Biochemist: The target is an IrrE N-terminal-like domain-containing protein from unclassified Armatimonadota.

Target sequence: MVQAPARGRVIWKGARAERALRQVRDRPELPLTTFDPSEVLEQMRIERVPEVTAPVPCFIGDISPLACILYDDEGSGTVLIHSLLNDPQTPLAVMKLIATHELLHLVARPEIIEGKSVSHPPAFRELERERCPEKLEAWTWIWDELGWYLSIDSDNERTYVRRGWREIPRRVQA

Starting minibinder: SDDNKLTLIQVKKGKSNKITFDKKEIRAIAKQVSKNGEVNKDLFYDKAVDFLLKRFGKSPLGPFIPSIAKILVYMFSSI

Predicted complex (target, then binder):
């Protein structure tokens, strides 16, 4: 049995638990990761994607995908990281994957293939394979530890965070 | 939980800023620029920039207003 039935969540019940939860919710949010996401993003830009010649802004928020990049008019962009990843348990390998992956969108843009826009064309996949050694390790952790929060749009190869994810307790792995 | 708030963390080297929006205000802008349930993204961007300039134009966030406006358009164009 992965876990004994339900009685183990006492800290989230009663007035004391509710007050503690409100105190956490009311504090200013800060990056909670063991690394600085902006430093990792800049490191990956310099080391792996030097075609991107200027620093790229980084934001954390309750977006829909696990991560994304928004293009600007100057050939650069803005990286967004889902708040789900803003956690001390998030490994550096995950941030390196995300940083490298999102920056590569600035180098290998979507293509029209057979009349459809393809976000991850062969050129992108080749660059990702060459430049992101953490891909397997990072995705393994993401699905093993965060899978309960996620859904896949297999048609678009996109991973989304489910609505209501903040109400789903973090799973303790056996 | 305040489901009516959008919070973004601007991540900078060694320093971060929290940005909070009332989702109703952003959705009202999106509605102003919508026709038949479809958002005019270019007009939404222009309105979002104006909205952000009024609130943050003189703050350290000023240089990032274009990026933040694009984020708002991205998040609120799927009405």
């Amino acid at each position: 049995m992965v876990q004994a039935p339900a009685r183990g969540r006492v800290i989230w019940k009663g007035a004391r638990a509710e007050r503690a939860l409100r105190q956490v919710r009311d504090r200013p949010e800060l990056p909670l990761t063991t690394f600085d996401p902006s430093e990792v993003l800049e490191q990956m830009r310099i080391e792996r994607v030097p075609e991107v010649t200027a620093p790229v802004p980084c934001f954390i928020g309750d977006i829909s995908p696990l991560a994304c990049i928004l293009y600007d008019d100057e050939g650069s962009g803005t990286v967004l990281i889902h708040s789900l990843l803003n956690d001390p348990q998030t490994p550096l390998a995950v941030m390196k994957l995300i940083a490298t992956h999102e920056l590569l969108h600035l180098v290998a843009r979507p293509e029209i293939i057979e009349g459809k826009s393809v976000s991850h064309p062969p050129a992108f996949r080749e660059l990702e394979r060459e430049r992101c050694p953490e891909k397997l390790e990072a995705w393994t952790w993401i699905w093993d530890e965060l899978g309960w929060y996620l859904s896949i749009d297999s048609d678009n190869e996109r991973t989304y965070v489910r609505r209501g994810w903040r109400e789903i307790p973090r799973r303790v792995q056996a | 939980s305040d489901d009516n708030k959008l919070t973004l963390i601007q991540v900078k080297k060694g320093k971060s800023n929290k940005i909070t929006f009332d989702k109703k205000e952003i959705r009202a802008i999106a509605k102003q620029v919508s026709k038949n349930g479809e958002v005019n993204k270019d007009l939404f961007y222009d309105k979002a920039v104006d909205f952000l300039l009024k609130r943050f134009g003189k703050s350290p966030l000023g240089p990032f207003i274009p990026s933040i406006a694009k984020i708002l358009v991205y998040m609120f164009s799927s009405i």

Every structure and binding outcome here comes from computation rather than experiment.

The first step is L8→P/I9→L/K13→P. On the binder's first strand, L8 grazes target I60 and G61, while I9 packs against L30 and pairs backbones with I60. Loop residue K13 contacts target S38 and E39. Keep, cut, or indifferent?

Structural biologist: Cut; predicted binding is far worse, with no reliable pose. Proline lacks a backbone NH and could disrupt the strand pairing, though the three changes can't be separated.

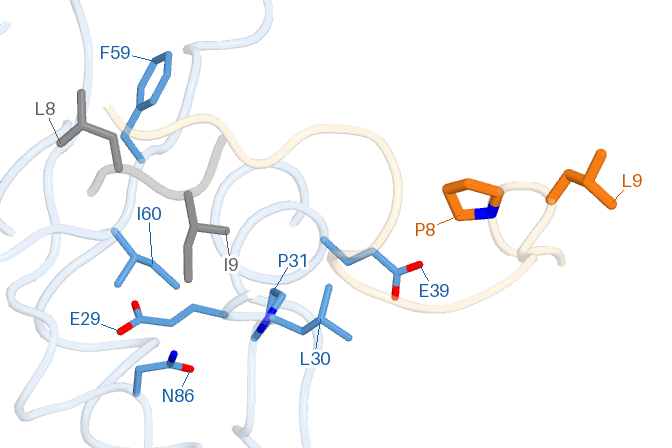
I9→L and L8→P on the earlier pose near target L30, F59 and I60, with old side chains gray, new ones orange and target residues blue. These views use one predicted model apiece and draw its polar contacts as dashes; the description keeps to bonds found in a majority of the models.

Biochemist: Binder S1 brushes target E167, and F64, on the third helix, rests against target P57. With S1→Y/F64→K, which way would binding move?

Structural biologist: Sharply downward, the model says, and the binder finds no convincing position. Trading an aromatic ring for a charge beside proline is a plausible cause, but S1 changes too.

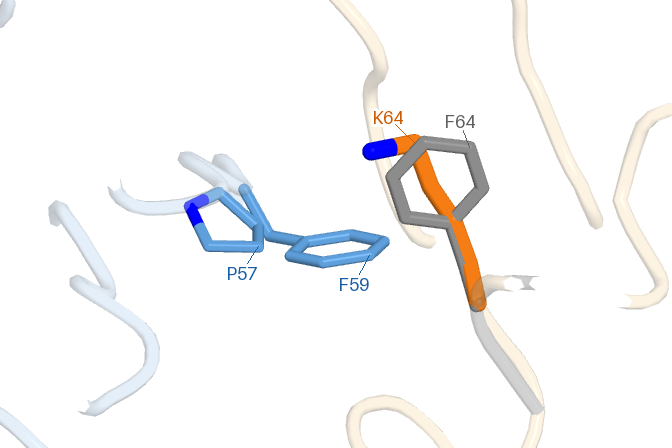
F64→K on the earlier pose, with target P57 and F59.

Biochemist: Would Q10→K/V11→R/S59→T loosen the grip? On the first strand, Q10 lies against target F59, and V11 touches P37, S38, F59 and I60 while pairing backbones with C58. Binder S59, in a loop, has no steady contact.

Structural biologist: No, the predicted grip tightens, and this becomes the working design. K10 keeps target F59 and hydrogen-bonds to S38. R11 packs against target L32 and P37 and hydrogen-bonds to T33, the F35 backbone and, through its own backbone, S38. The pose shifts, costing binder K13 and S16 their contacts. Long hydrogen-bond donors seem to suit this region, though the credit is shared.

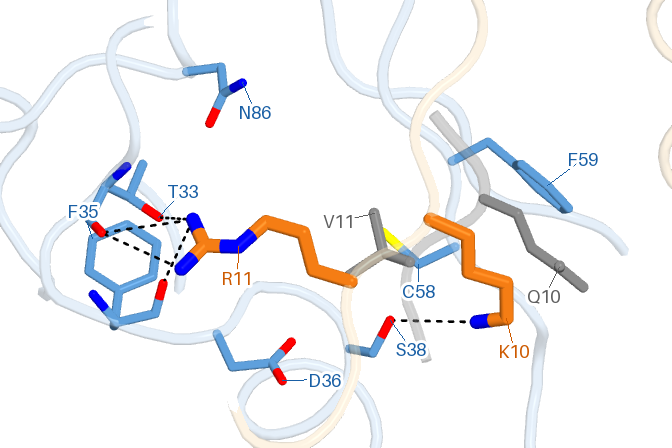
V11→R and Q10→K, with target T33, F35, S38 and F59.

Biochemist: Binder L8 lightly touches target F59 through G61, and S67, on the third helix, hydrogen-bonds to target T78. Does L8→I/S67→G weaken the hold?

Structural biologist: Yes, the modelled hold is far weaker, with no dependable pose. Glycine removes the bonding hydroxyl and tends to destabilize helices, which may matter more than the conservative change at 8.

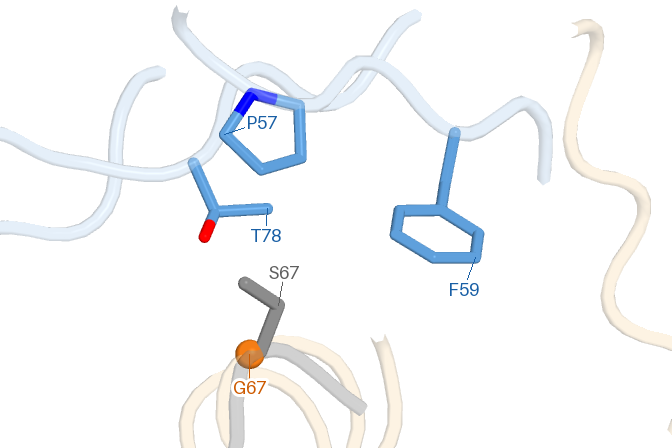
S67→G on the earlier pose, with target P57, F59 and T78.

Biochemist: Is L8→Y/K70→I a gain-of-binding variant? L8 has those same light contacts, and the binder's helical K70 skims target L70, Y71 and D72.

Structural biologist: No, it is predicted to lose heavily, and no pose is trustworthy. Tyrosine might crowd the strand, or lysine's charge might be missed near target D72, but such faint contacts explain little.

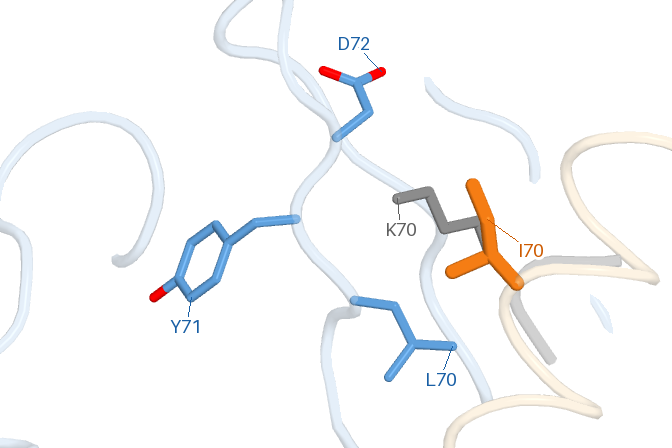
K70→I on the earlier pose, with target L70, Y71 and D72.

Biochemist: Binder R11 reaches along the target from L32 to S38. Any benefit from R11→T alone?

Structural biologist: None; it's a predicted liability. T11 touches target P31 and P37 and bonds to S38, and binder I9 and S16 pick up P31. But the bonds to target T33 and F35 vanish, suggesting that arginine's reach matters.

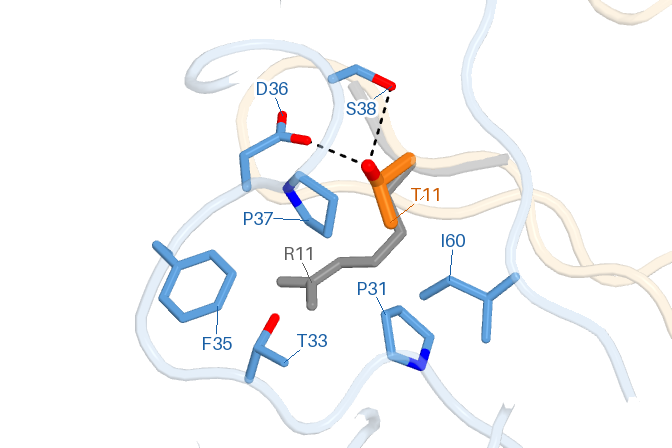
R11→T, with target P31, T33, F35, P37 and S38.

Biochemist: N17, on the binder's second strand, makes no lasting target contact. Your call on N17→Y?

Structural biologist: Keep; computed binding improves, so it joins the working design. Y17 only grazes target V24, but the pose shifts and binder R11 gains packing against target D36. The benefit may be indirect, since tyrosine favors strands more than asparagine does.

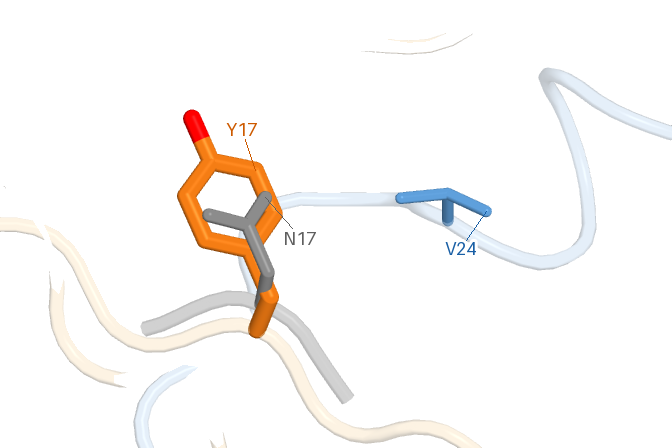
N17→Y near target V24, with the old binder laid onto the new pose.

Biochemist: Suppose the working design acquires K5→T/S16→A/M75→L/I79→L. Second-strand S16 brushes target L32, helical M75 packs against target I63, and K5 and I79 have no steady partners. Where does binding go?

Structural biologist: Upward, by prediction, and all four carry forward. A16 now packs against target L32, L75 only skims I63, and T5 and L79 stay uninvolved. A methyl may suit that leucine better than a hydroxyl, but this step can't isolate it.

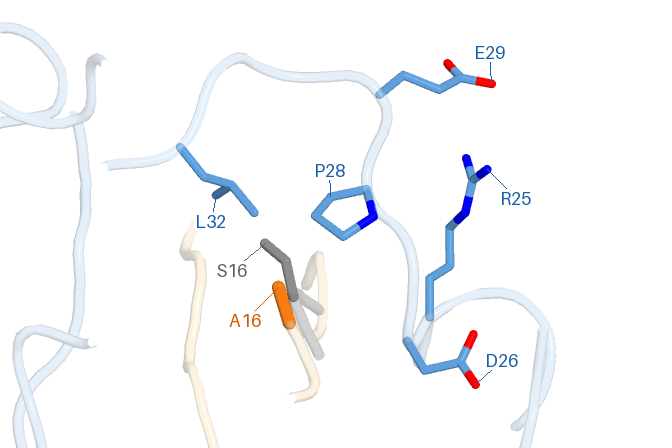
S16→A, with target R25, P28 and L32.

Biochemist: Binder S77 sits in a loop without steady target contact. Would S77→G lose grip?

Structural biologist: No, the expected grip is about the same, and the working design retains serine. The pose shifts, but glycine makes no stable contact either, so this side chain probably contributes little.

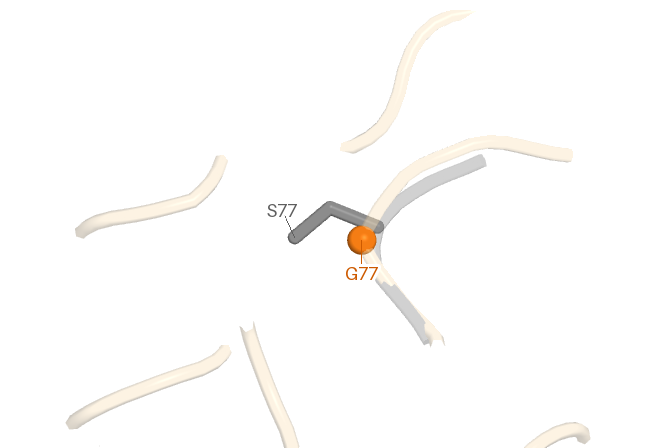
S77→G, with no target residue close enough to draw.

Biochemist: Binder Y17 now has no steady contact, while Y74, on the third helix, lies against target C68, L70 and L80. Does Y17→W/Y74→L reduce the hold?

Structural biologist: Yes, drastically in the prediction, leaving no credible pose. Leucine may be too small to cover the hydrophobic patch under the tyrosine, although tryptophan at 17 could also be responsible.

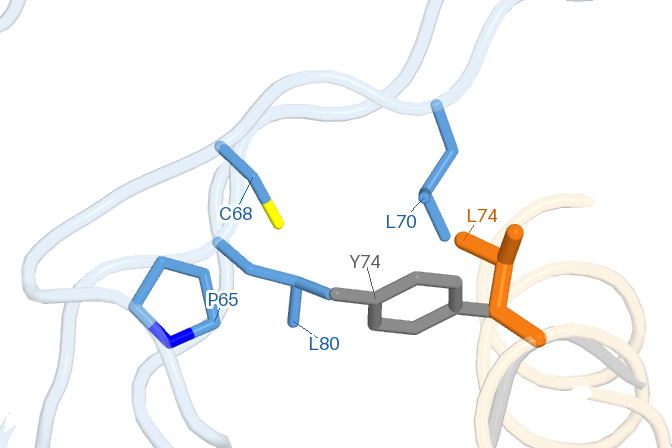
Y74→L on the earlier pose, with target C68, L70 and L80.

Biochemist: Does Y17→N alone, restoring the original residue at that noncontacting binder position, count as a gain?

Structural biologist: No, it's a large predicted loss, and the binder takes a different pose. N17 has no steady partner either, so contacts don't explain it. Tyrosine may help organize the binder's strands, which would fit its earlier benefit.

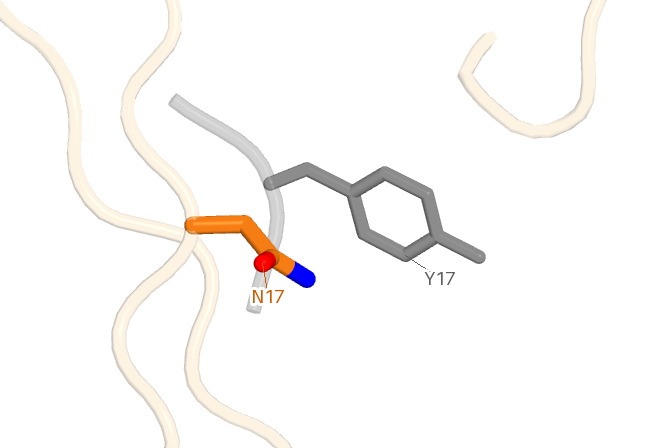
Y17→N, with the old binder laid onto the new pose and no target residue close enough to draw.

Biochemist: Any benefit from K15→I/D50→K? Binder K15 is on the second strand and D50 on the second helix, neither in steady contact with the target.

Structural biologist: Yes, a predicted benefit, and both enter the working design. The pose shifts, I15 brushes target G8 and R9, and K50 remains out of contact. Isoleucine's preference for strands might help, but the contacts are too slight to say.

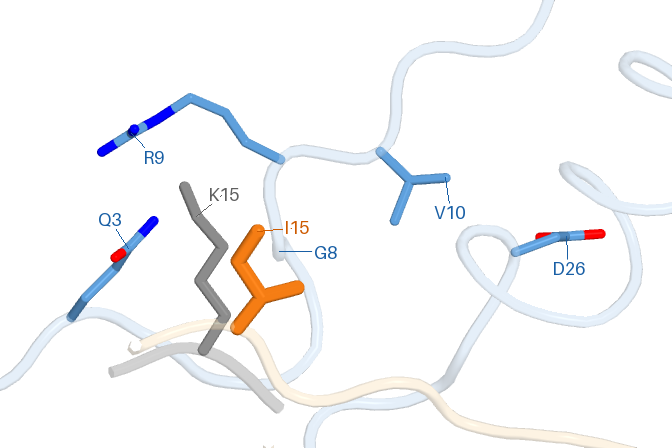
K15→I, with target G8, R9 and V10.

Biochemist: Binder E38 is a loop residue with no steady partner, and I68, on the third helix, packs against target F59. Keep or cut E38→K/I68→M?

Structural biologist: Keep; modelled binding improves, and the working design takes both. M68 still meets target F59 in a shifted pose, while K38 has no lasting contact. Slender, flexible methionine may fit the ring better, though the charge reversal could contribute.

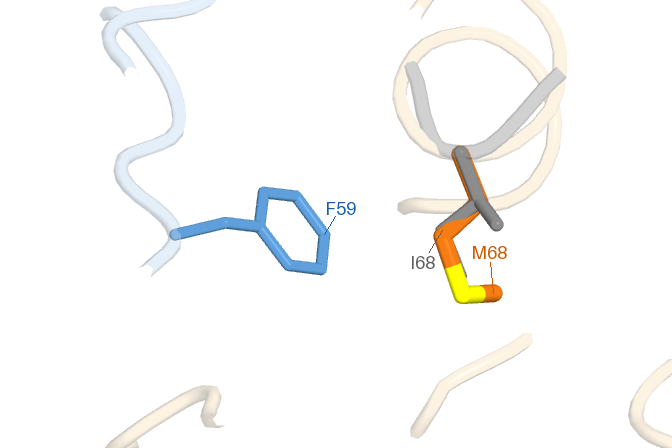
I68→M, with target F59.

Biochemist: Binder L8 now packs against target F59, and L75 against target I63. Which direction would L8→M/L75→A take binding?

Structural biologist: Downward, in the model, so both leucines stay. The pose is different, with M8 against target L30 and A75 against R25 and F59. Losing the leucine contacts at both sites may let the binder settle less favorably.

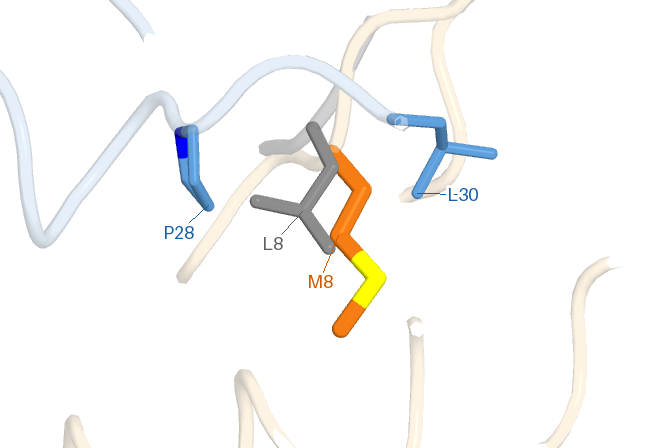
L8→M near target P28 and L30, with the old binder laid onto the new pose.

Biochemist: Would R11→G/Y74→H lose grip? Binder R11 holds the target's L32 to S38 stretch, and Y74 covers target I63, C68, L70 and L80.

Structural biologist: Yes, the predicted grip is far looser, with no reliable pose. Glycine abandons arginine's side-chain bonds, and histidine is smaller and more polar than tyrosine. Either could hurt, consistent with the earlier losses involving these positions.

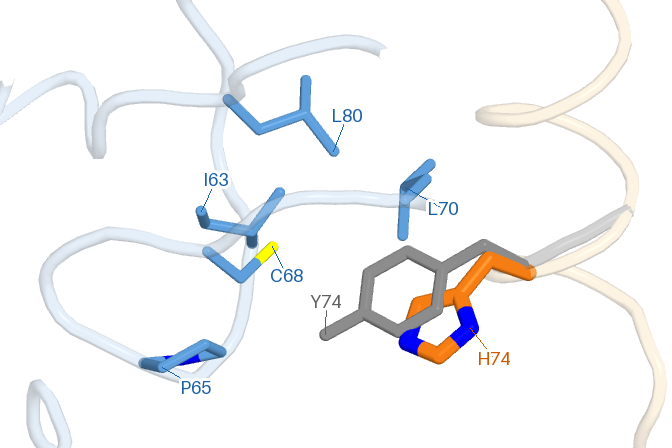
Y74→H on the earlier pose, with target I63, C68, L70 and L80.

Biochemist: Binder M68 rests against target F59. Does M68→W weaken the hold?

Structural biologist: Yes, severely by prediction, and no convincing pose emerges. Isoleucine and methionine both fit here, so the rigid indole is probably too bulky.

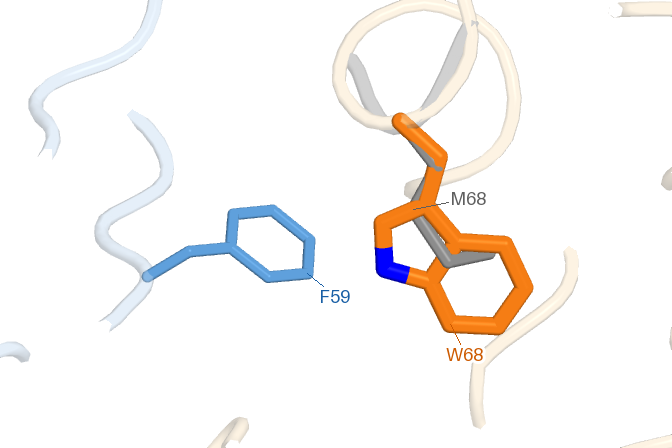
M68→W on the earlier pose, with target F59.

Biochemist: Which design comes out best, and what does this target want?

Structural biologist: The working design after E38→K/I68→M, which has a confidently modelled interface and is predicted to bind far better than the start.

Final sequence: SDDNTLTLIKRKKGIAYKITFDKKEIRAIAKQVSKNGKVNKDLFYDKAVKFLLKRFGKTPLGPFIPSMAKILVYLFSSL

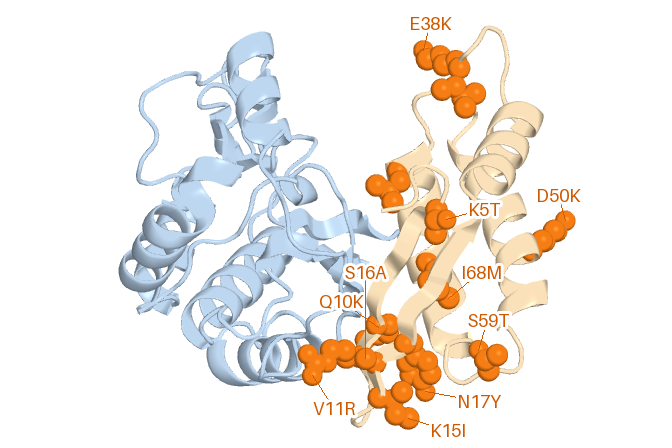
The final complex, with the target pale blue, the binder pale orange and side chains that differ from the start as orange spheres.

Structural biologist: The predictions favor a strand and a helix gripping either side of target F59. On the binder's strand, L8 packs against that ring and I9 pairs backbones with target I60. K10 bonds to target S38 and the C58 backbone, while position 11 favors a long donor, arginine, that reaches target T33 and F35. Nearby, the binder's small A16 meets target L32, and tyrosine is preferred to asparagine at 17 despite lacking steady contact.

On the binder's helix, they favor aromatic F64 against target P57 and F59, the S67 hydroxyl for target T78, and a medium-sized hydrophobic residue at 68. Binder I71, Y74 and L75 cover the hydrophobic surface formed by target F59, I63, C68, L70 and L80.

They disfavor threonine at binder position 11, asparagine at 17 and tryptophan at 68, each seen in isolation. With less certainty, because these changes came in combinations, they also argue against proline in the pairing strand, other replacements for L8, a charge at 64, glycine at 67, isoleucine at 70 and smaller side chains at 74 or 75.